# Designing a nanobody against a Corallincola STAS/SEC14 domain-containing protein

The target is a STAS/SEC14 domain-containing protein from Corallincola.

Target sequence: MFASHGSYEISLLQNNSIVKVKFIGAWNKEAVFDFFDDLKKCPLAERWVAIADLTEWEGATPELTEAYLPVVDWCLAHGECATGHIYAKNWQYLFVEKLRLYRSQSIPQMSFTDESSAIAWANSQLHAVAV

Starting nanobody, numbered sequentially rather than by an antibody scheme: QVQLQESGGGLVQAGGSLRLSCAASGTTGSPNIMGWYRQAPGKEREFVAAIMRTGWDLYADSVKGRFTISRDNAKNTVYLQMNSLKPEDTAVYYCAVGLRRSTSNDDFDYWGQGTQVTVSS

All structures and outcomes here are computed, from predicted complexes assessed at their interface, and none is measured.

## 1. G55L

The binder's Gly55, in CDR2, only grazes target Pro62. With leucine there, the variant comes out ahead in the prediction and becomes the incumbent, the design to beat.

Leu55 makes no more of Pro62 than glycine did. Elsewhere, binder Arg53 gains a salt bridge to target Glu58 and binder Asp107 a hydrogen bond to the target's Asn90 backbone, while binder Asp109 loses its salt bridge to target Lys89. The benefit may be indirect, through how the loops settle.

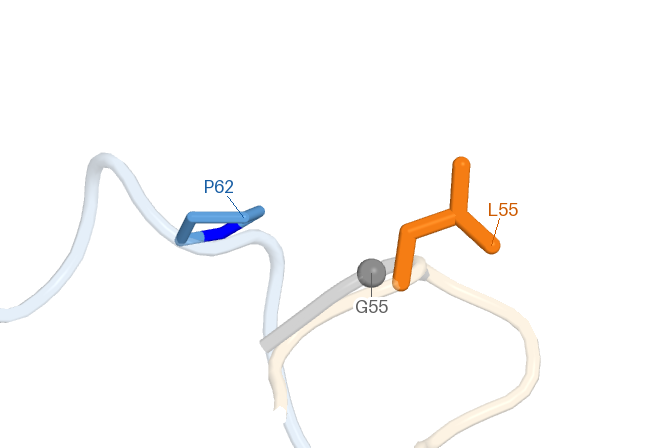
G55L beside target Pro62, with the old side chain in gray, the new one in orange and target residues in blue. Dashes in these pictures mark polar contacts in a single prediction; a bond that most other predictions lack is treated as absent in the text.

## 2. N32L, R101L and S102D

In CDR1, Asn32 lies against target Glu58 and hydrogen-bonds to its backbone. In CDR3, Arg101 brushes Glu58, and Ser102 hydrogen-bonds to target Lys89. By the model, this variant is more likely to bind, so all three mutations carry forward.

Leu32 contacts target Glu58 and Trp91, Leu101 nestles among Glu56, Glu58, Lys89 and Trp91, and Asp102 has no lasting partner. Binder Asp107 adds a hydrogen bond to the Trp91 backbone, though binder Phe47 loses target Leu94 and binder Arg100 loses its Glu58 salt bridge. Covering Trp91 and the neighboring side-chain carbons with leucines plausibly helps, but this variant cannot apportion credit.

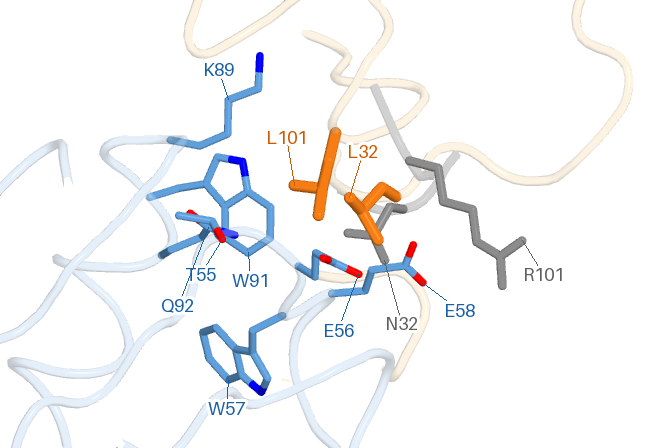
R101L and N32L near target Glu56, Glu58, Lys89 and Trp91.

## 3. T54S, L55Y and R100E

Thr54, in CDR2, rests on target Ala60 and Thr61 and hydrogen-bonds to the Ala60 backbone. Binder Leu55 skims target Pro62, and Arg100 skims Lys89. The prediction puts this variant behind the incumbent.

Ser54 keeps threonine's contacts, Tyr55 remains marginal, and Glu100 finds no stable partner. Target Lys89 even gains a salt bridge from binder Asp102 and a hydrogen bond from Ser104. The contacts do not explain the decline.

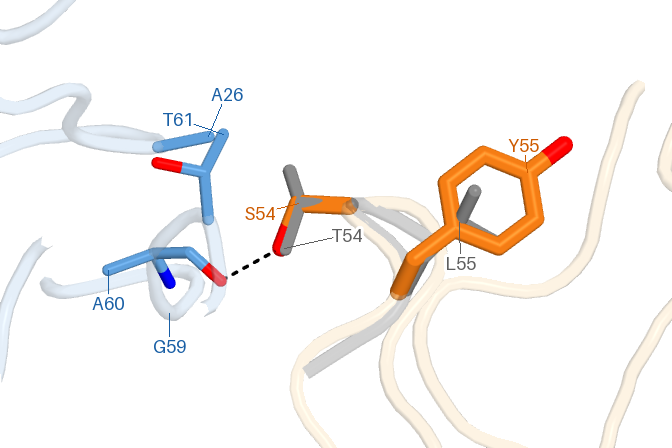
T54S and L55Y with target Ala26, Gly59, Ala60 and Thr61.

## 4. R53K, W56S and D107V

Binder Arg53 pairs with target Glu58. Trp56, in CDR2, spreads over target Trp57, Ala60, Thr61, Pro62, Leu64, Phe95, Lys98 and Leu99. Asp107, in CDR3, sits against target Asn90 and hydrogen-bonds to the backbones of Asn90 and Trp91. The variant comes out far behind in the prediction.

The model cannot place it reliably. Serine could hardly cover tryptophan's broad, largely hydrophobic patch, and valine has no side-chain hydrogen bonding to offer, so either might be responsible. Lysine keeps the charge, but its effect is not isolated.

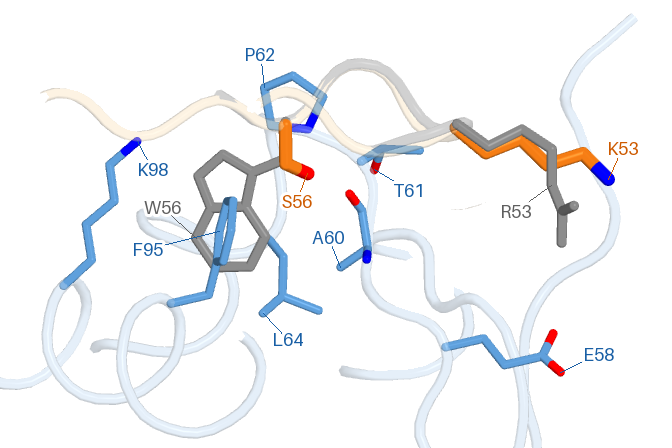
W56S and R53K, overlaid on the incumbent's pose, near target Glu58, Pro62, Leu64 and Phe95.

## 5. W56I, R100W and D107Y

The binder's Trp56 covers that same patch, Arg100 lightly touches target Lys89, and Asp107 holds the backbone at target Asn90 and Trp91. This combination is much less likely to bind, by the model.

No trustworthy complex emerges. Isoleucine is hydrophobic but may be too small to replace an indole ring. The bulky aromatics introduced into CDR3 are suspects too.

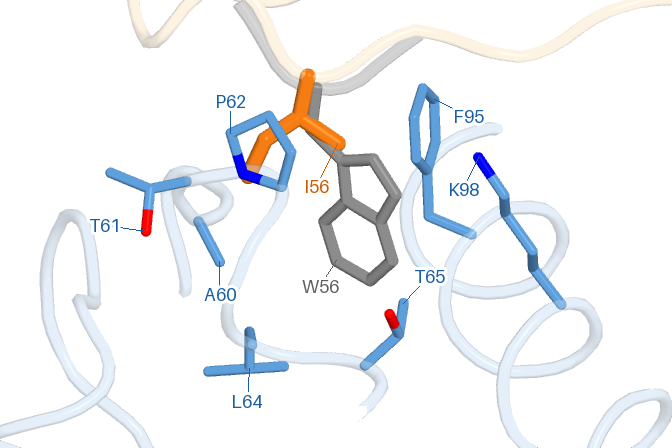
W56I, overlaid on the incumbent's pose, among target Ala60, Pro62, Leu64 and Phe95.

## 6. L101S

Leu101, in the binder's CDR3, contacts target Glu56, Glu58, Lys89 and Trp91. Serine leaves the variant far behind in the prediction.

Ser101 manages only a glancing contact with Lys89, and binder Asp107 loses its hydrogen bond to the Trp91 backbone. Despite its charged surroundings, this position appears to need nonpolar bulk, which may also steady the rest of the loop.

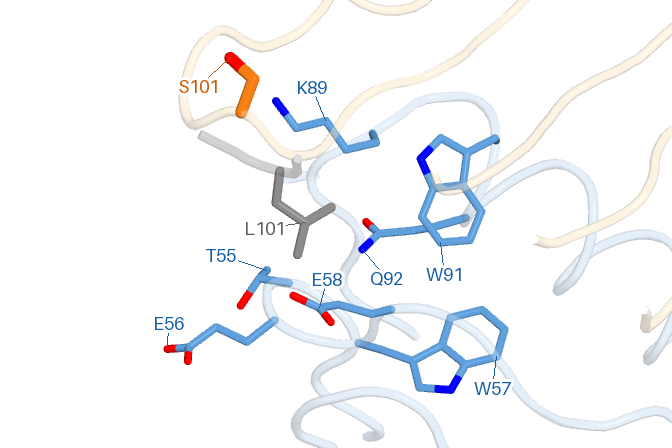
L101S near target Glu56, Glu58, Lys89 and Trp91.

## 7. G29V, L58F and S104V

Gly29, in CDR1, has no consistent target contact. Binder Leu58, in CDR2, leans on the helical target residues Leu94, Phe95 and Lys98, while Ser104, in CDR3, makes a backbone hydrogen bond to target Lys89. The model rates this variant less likely to bind.

Neither valine engages the target. Phe58 keeps Leu94 and Phe95 and trades Lys98 for Trp91, while binder Met52 loses target Trp57, Gly59 and Phe95. The larger ring may disturb Met52's seating, although the lost hydrogen bond could also matter.

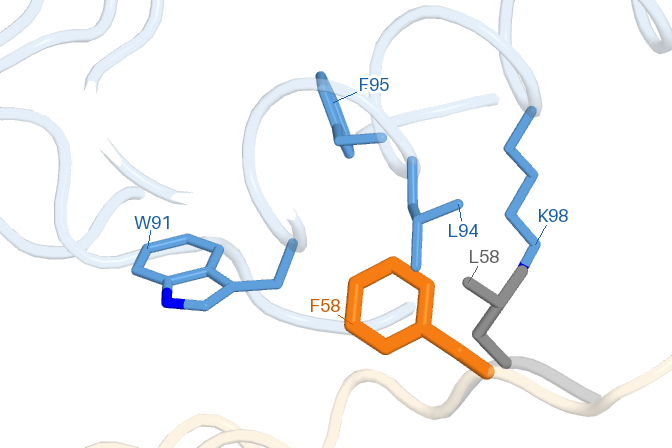
L58F against target Trp91, Leu94, Phe95 and Lys98.

## 8. L58D

This mutation puts a carboxylate where binder Leu58 meets target Leu94, Phe95 and Lys98. It comes out far behind in the prediction.

The model finds no convincing binding arrangement. Lys98 might look like a salt-bridge partner, but burying a charge against leucine and phenylalanine probably costs more than such a pair could repay.

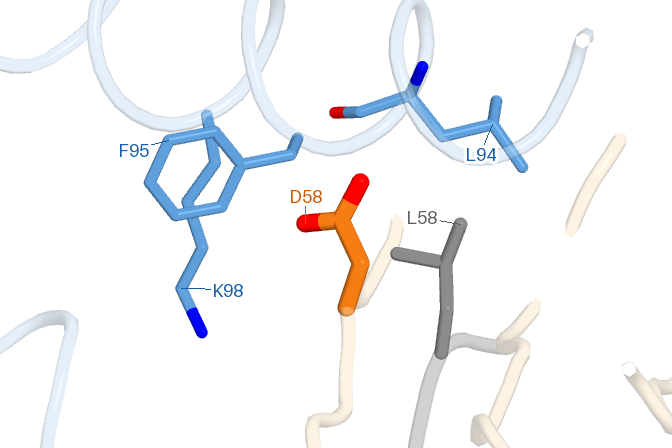
L58D beside target Leu94, Phe95 and Lys98.

## 9. D107H

Binder Asp107 touches target Asn90 and hydrogen-bonds to the Asn90 and Trp91 backbones. With histidine, binding is much less likely, by the model.

The complex is too uncertain to read contacts from. A compact carboxylate is well suited to accepting hydrogen bonds from backbone NH groups, and histidine probably cannot match that geometry. This would also fit the variants carrying valine or tyrosine here.

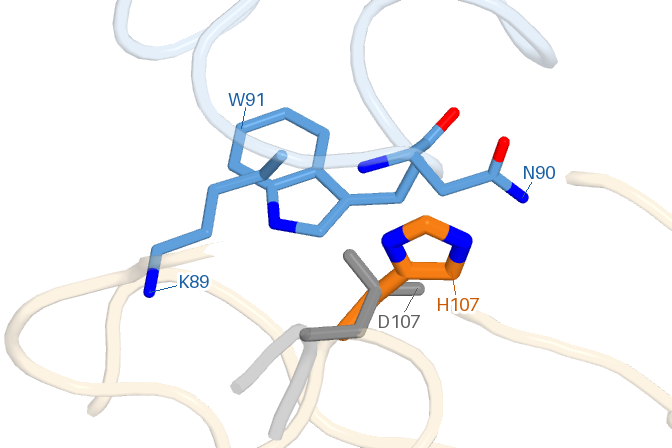
D107H, overlaid on the incumbent's pose, with target Lys89, Asn90 and Trp91.

## 10. D109Q

In the incumbent, CDR3's Asp109 has no persistent target contact. The glutamine variant lands far behind in the prediction.

It has no dependable placement, and the incumbent's contacts do not say why. Asp109 paired with target Lys89 in the starting design, so its charge may still matter, or it may help shape CDR3.

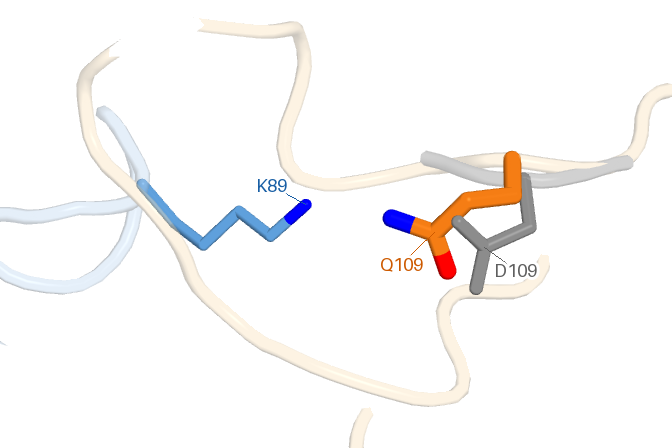
D109Q, overlaid on the incumbent's pose, near target Lys89.

## 11. T54G

Binder Thr54 lies on target Ala60 and Thr61, hydrogen-bonded to the Ala60 backbone. Removing its side chain makes the variant much less likely to bind, by the model.

No reliable complex is predicted. Glycine gives up both the hydroxyl and the packing surface, and it may loosen CDR2 as well.

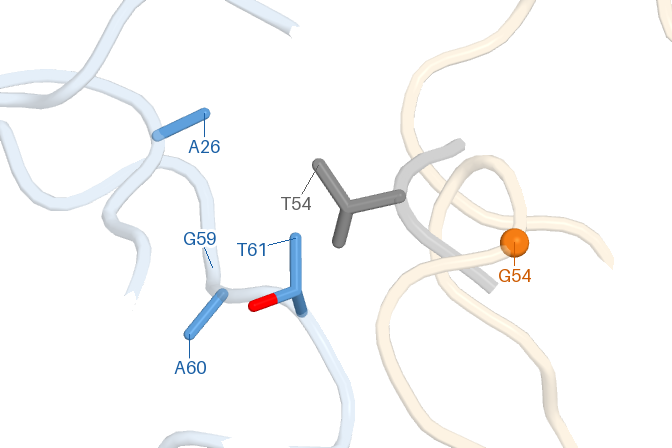
T54G, overlaid on the incumbent's pose, beside target Gly59, Ala60 and Thr61.

## 12. D106L

Asp106, in the binder's CDR3, makes a backbone hydrogen bond to target Lys89. The leucine variant comes out ahead in the prediction and takes over as the incumbent.

Leu106 forms a backbone-to-backbone hydrogen bond with target Asn90 and reaches Thr113. Binder Phe47, Met52 and Thr103 pick up target Leu94, Ala60 and Ala88, respectively, while binder Trp56, Leu58 and Leu101 let go of Leu99, Lys98 and Trp91. Since aspartate bonded through its backbone, its charge was perhaps dispensable, and leucine seems to reseat the loop with extra nonpolar contact.

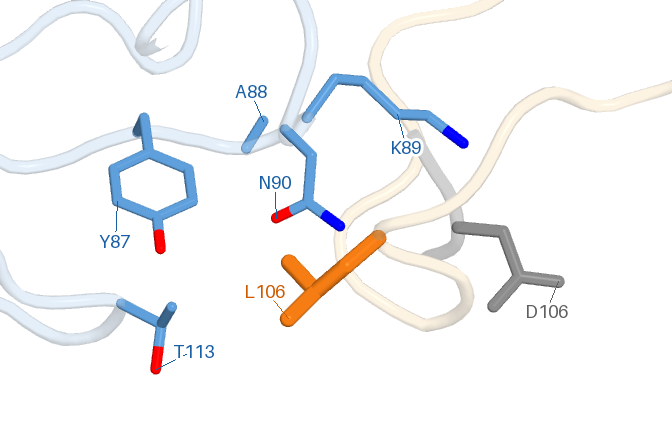
D106L, with the previous binder laid onto the new pose, near target Ala88, Lys89, Asn90 and Thr113.

## 13. T54M, W56Y and L101W

Binder Thr54 holds target Ala60 and Thr61. Trp56 now covers target Trp57, Ala60, Thr61, Pro62, Leu64 and Phe95, and Leu101 touches target Glu56 and Glu58. The prediction places this variant far behind the incumbent.

Met54 loses the hydrogen bond and keeps only Thr61, and Tyr56 retains only Phe95. Trp101 contacts target Thr55, Glu56, Ala88 and Lys89 and hydrogen-bonds to the Thr55 backbone, but binder Phe108 loses target Trp91. The new CDR3 contacts apparently cannot offset what CDR2 gives up.

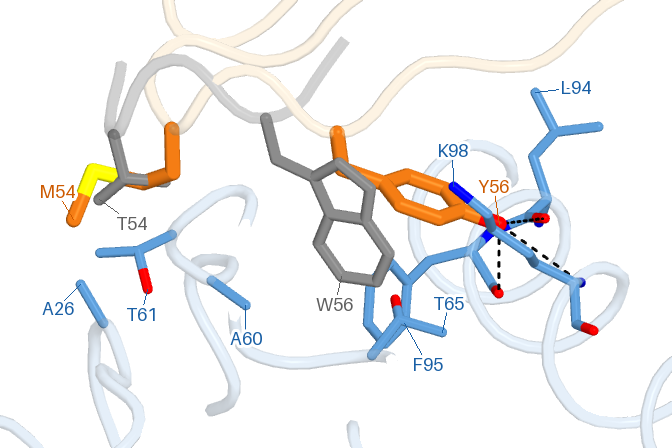
W56Y and T54M near target Ala60, Thr61 and Phe95.

## 14. I33Y, A50L and R100M

Ile33, in CDR1, sits against target Trp91 and Phe95. Ala50, in CDR2, also meets Phe95, and binder Arg100 just reaches target Lys89. By the model, this variant is much less likely to bind.

Its position on the target is unresolved. Enlarging two residues that already abut Phe95 may overcrowd the site, though a contribution from R100M cannot be excluded.

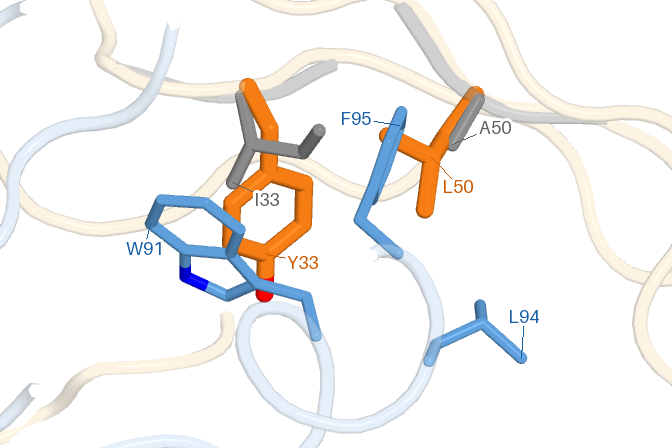
I33Y and A50L, overlaid on the incumbent's pose, with target Trp91, Leu94 and Phe95.

## 15. T54I

Isoleucine keeps the branched shape of binder Thr54, which touches target Ala60 and Thr61 and hydrogen-bonds to the Ala60 backbone. The variant comes out far behind in the prediction.

Again the model settles on no credible complex. Of the replacements tried here, only serine is seen to keep that hydrogen bond, which suggests that a small hydroxyl-bearing side chain matters more than shape alone.

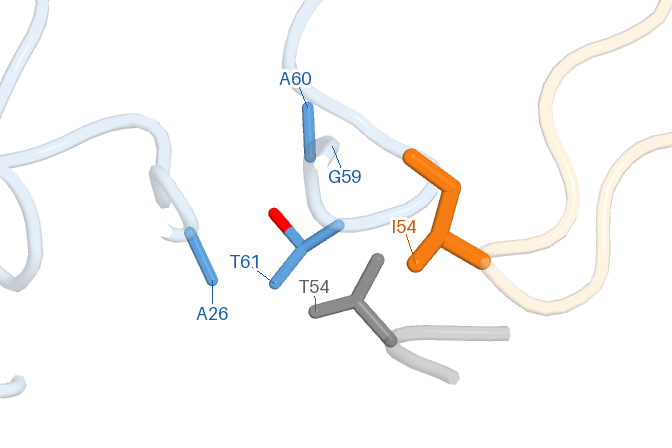
T54I beside target Ala26, Gly59, Ala60 and Thr61.

## What this target wants

The best design is variant 12, carrying N32L, G55L, R101L, S102D and D106L. It comes out far ahead of the start in the prediction, with a confidently modelled interface.

Final sequence: QVQLQESGGGLVQAGGSLRLSCAASGTTGSPLIMGWYRQAPGKEREFVAAIMRTLWDLYADSVKGRFTISRDNAKNTVYLQMNSLKPEDTAVYYCAVGLRLDTSNLDFDYWGQGTQVTVSS

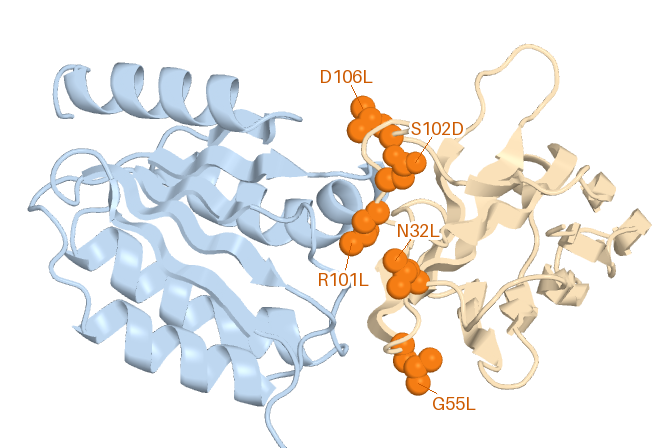
The final complex, with the target in pale blue, the binder in pale orange and side chains that differ from the start as orange spheres.

The predictions favor a snug hydrophobic surface around target Trp91, Leu94 and Phe95, supplied by binder Leu32, Ile33, Phe47, Ala50, Met52, Leu58 and Phe108. Along the target loop from Trp57 to Pro62, they favor the broad ring of binder Trp56, a hydroxyl at position 54 for the Ala60 backbone, and Arg53 opposite target Glu58.

In CDR3, they favor leucines at 101 and 106 and aspartates at 107 and 109. In the final model, binder Asn105, Leu106 and Asp107 make backbone hydrogen bonds to target Lys89 or Asn90, and Asp109 again pairs with Lys89.

Single mutations argue against a charge at binder position 58, serine at 101, glycine or isoleucine at 54, histidine at 107 and glutamine at 109. Shrinking Trp56 or enlarging Ile33 and Ala50 also looks unfavorable, although those changes appear only in combinations.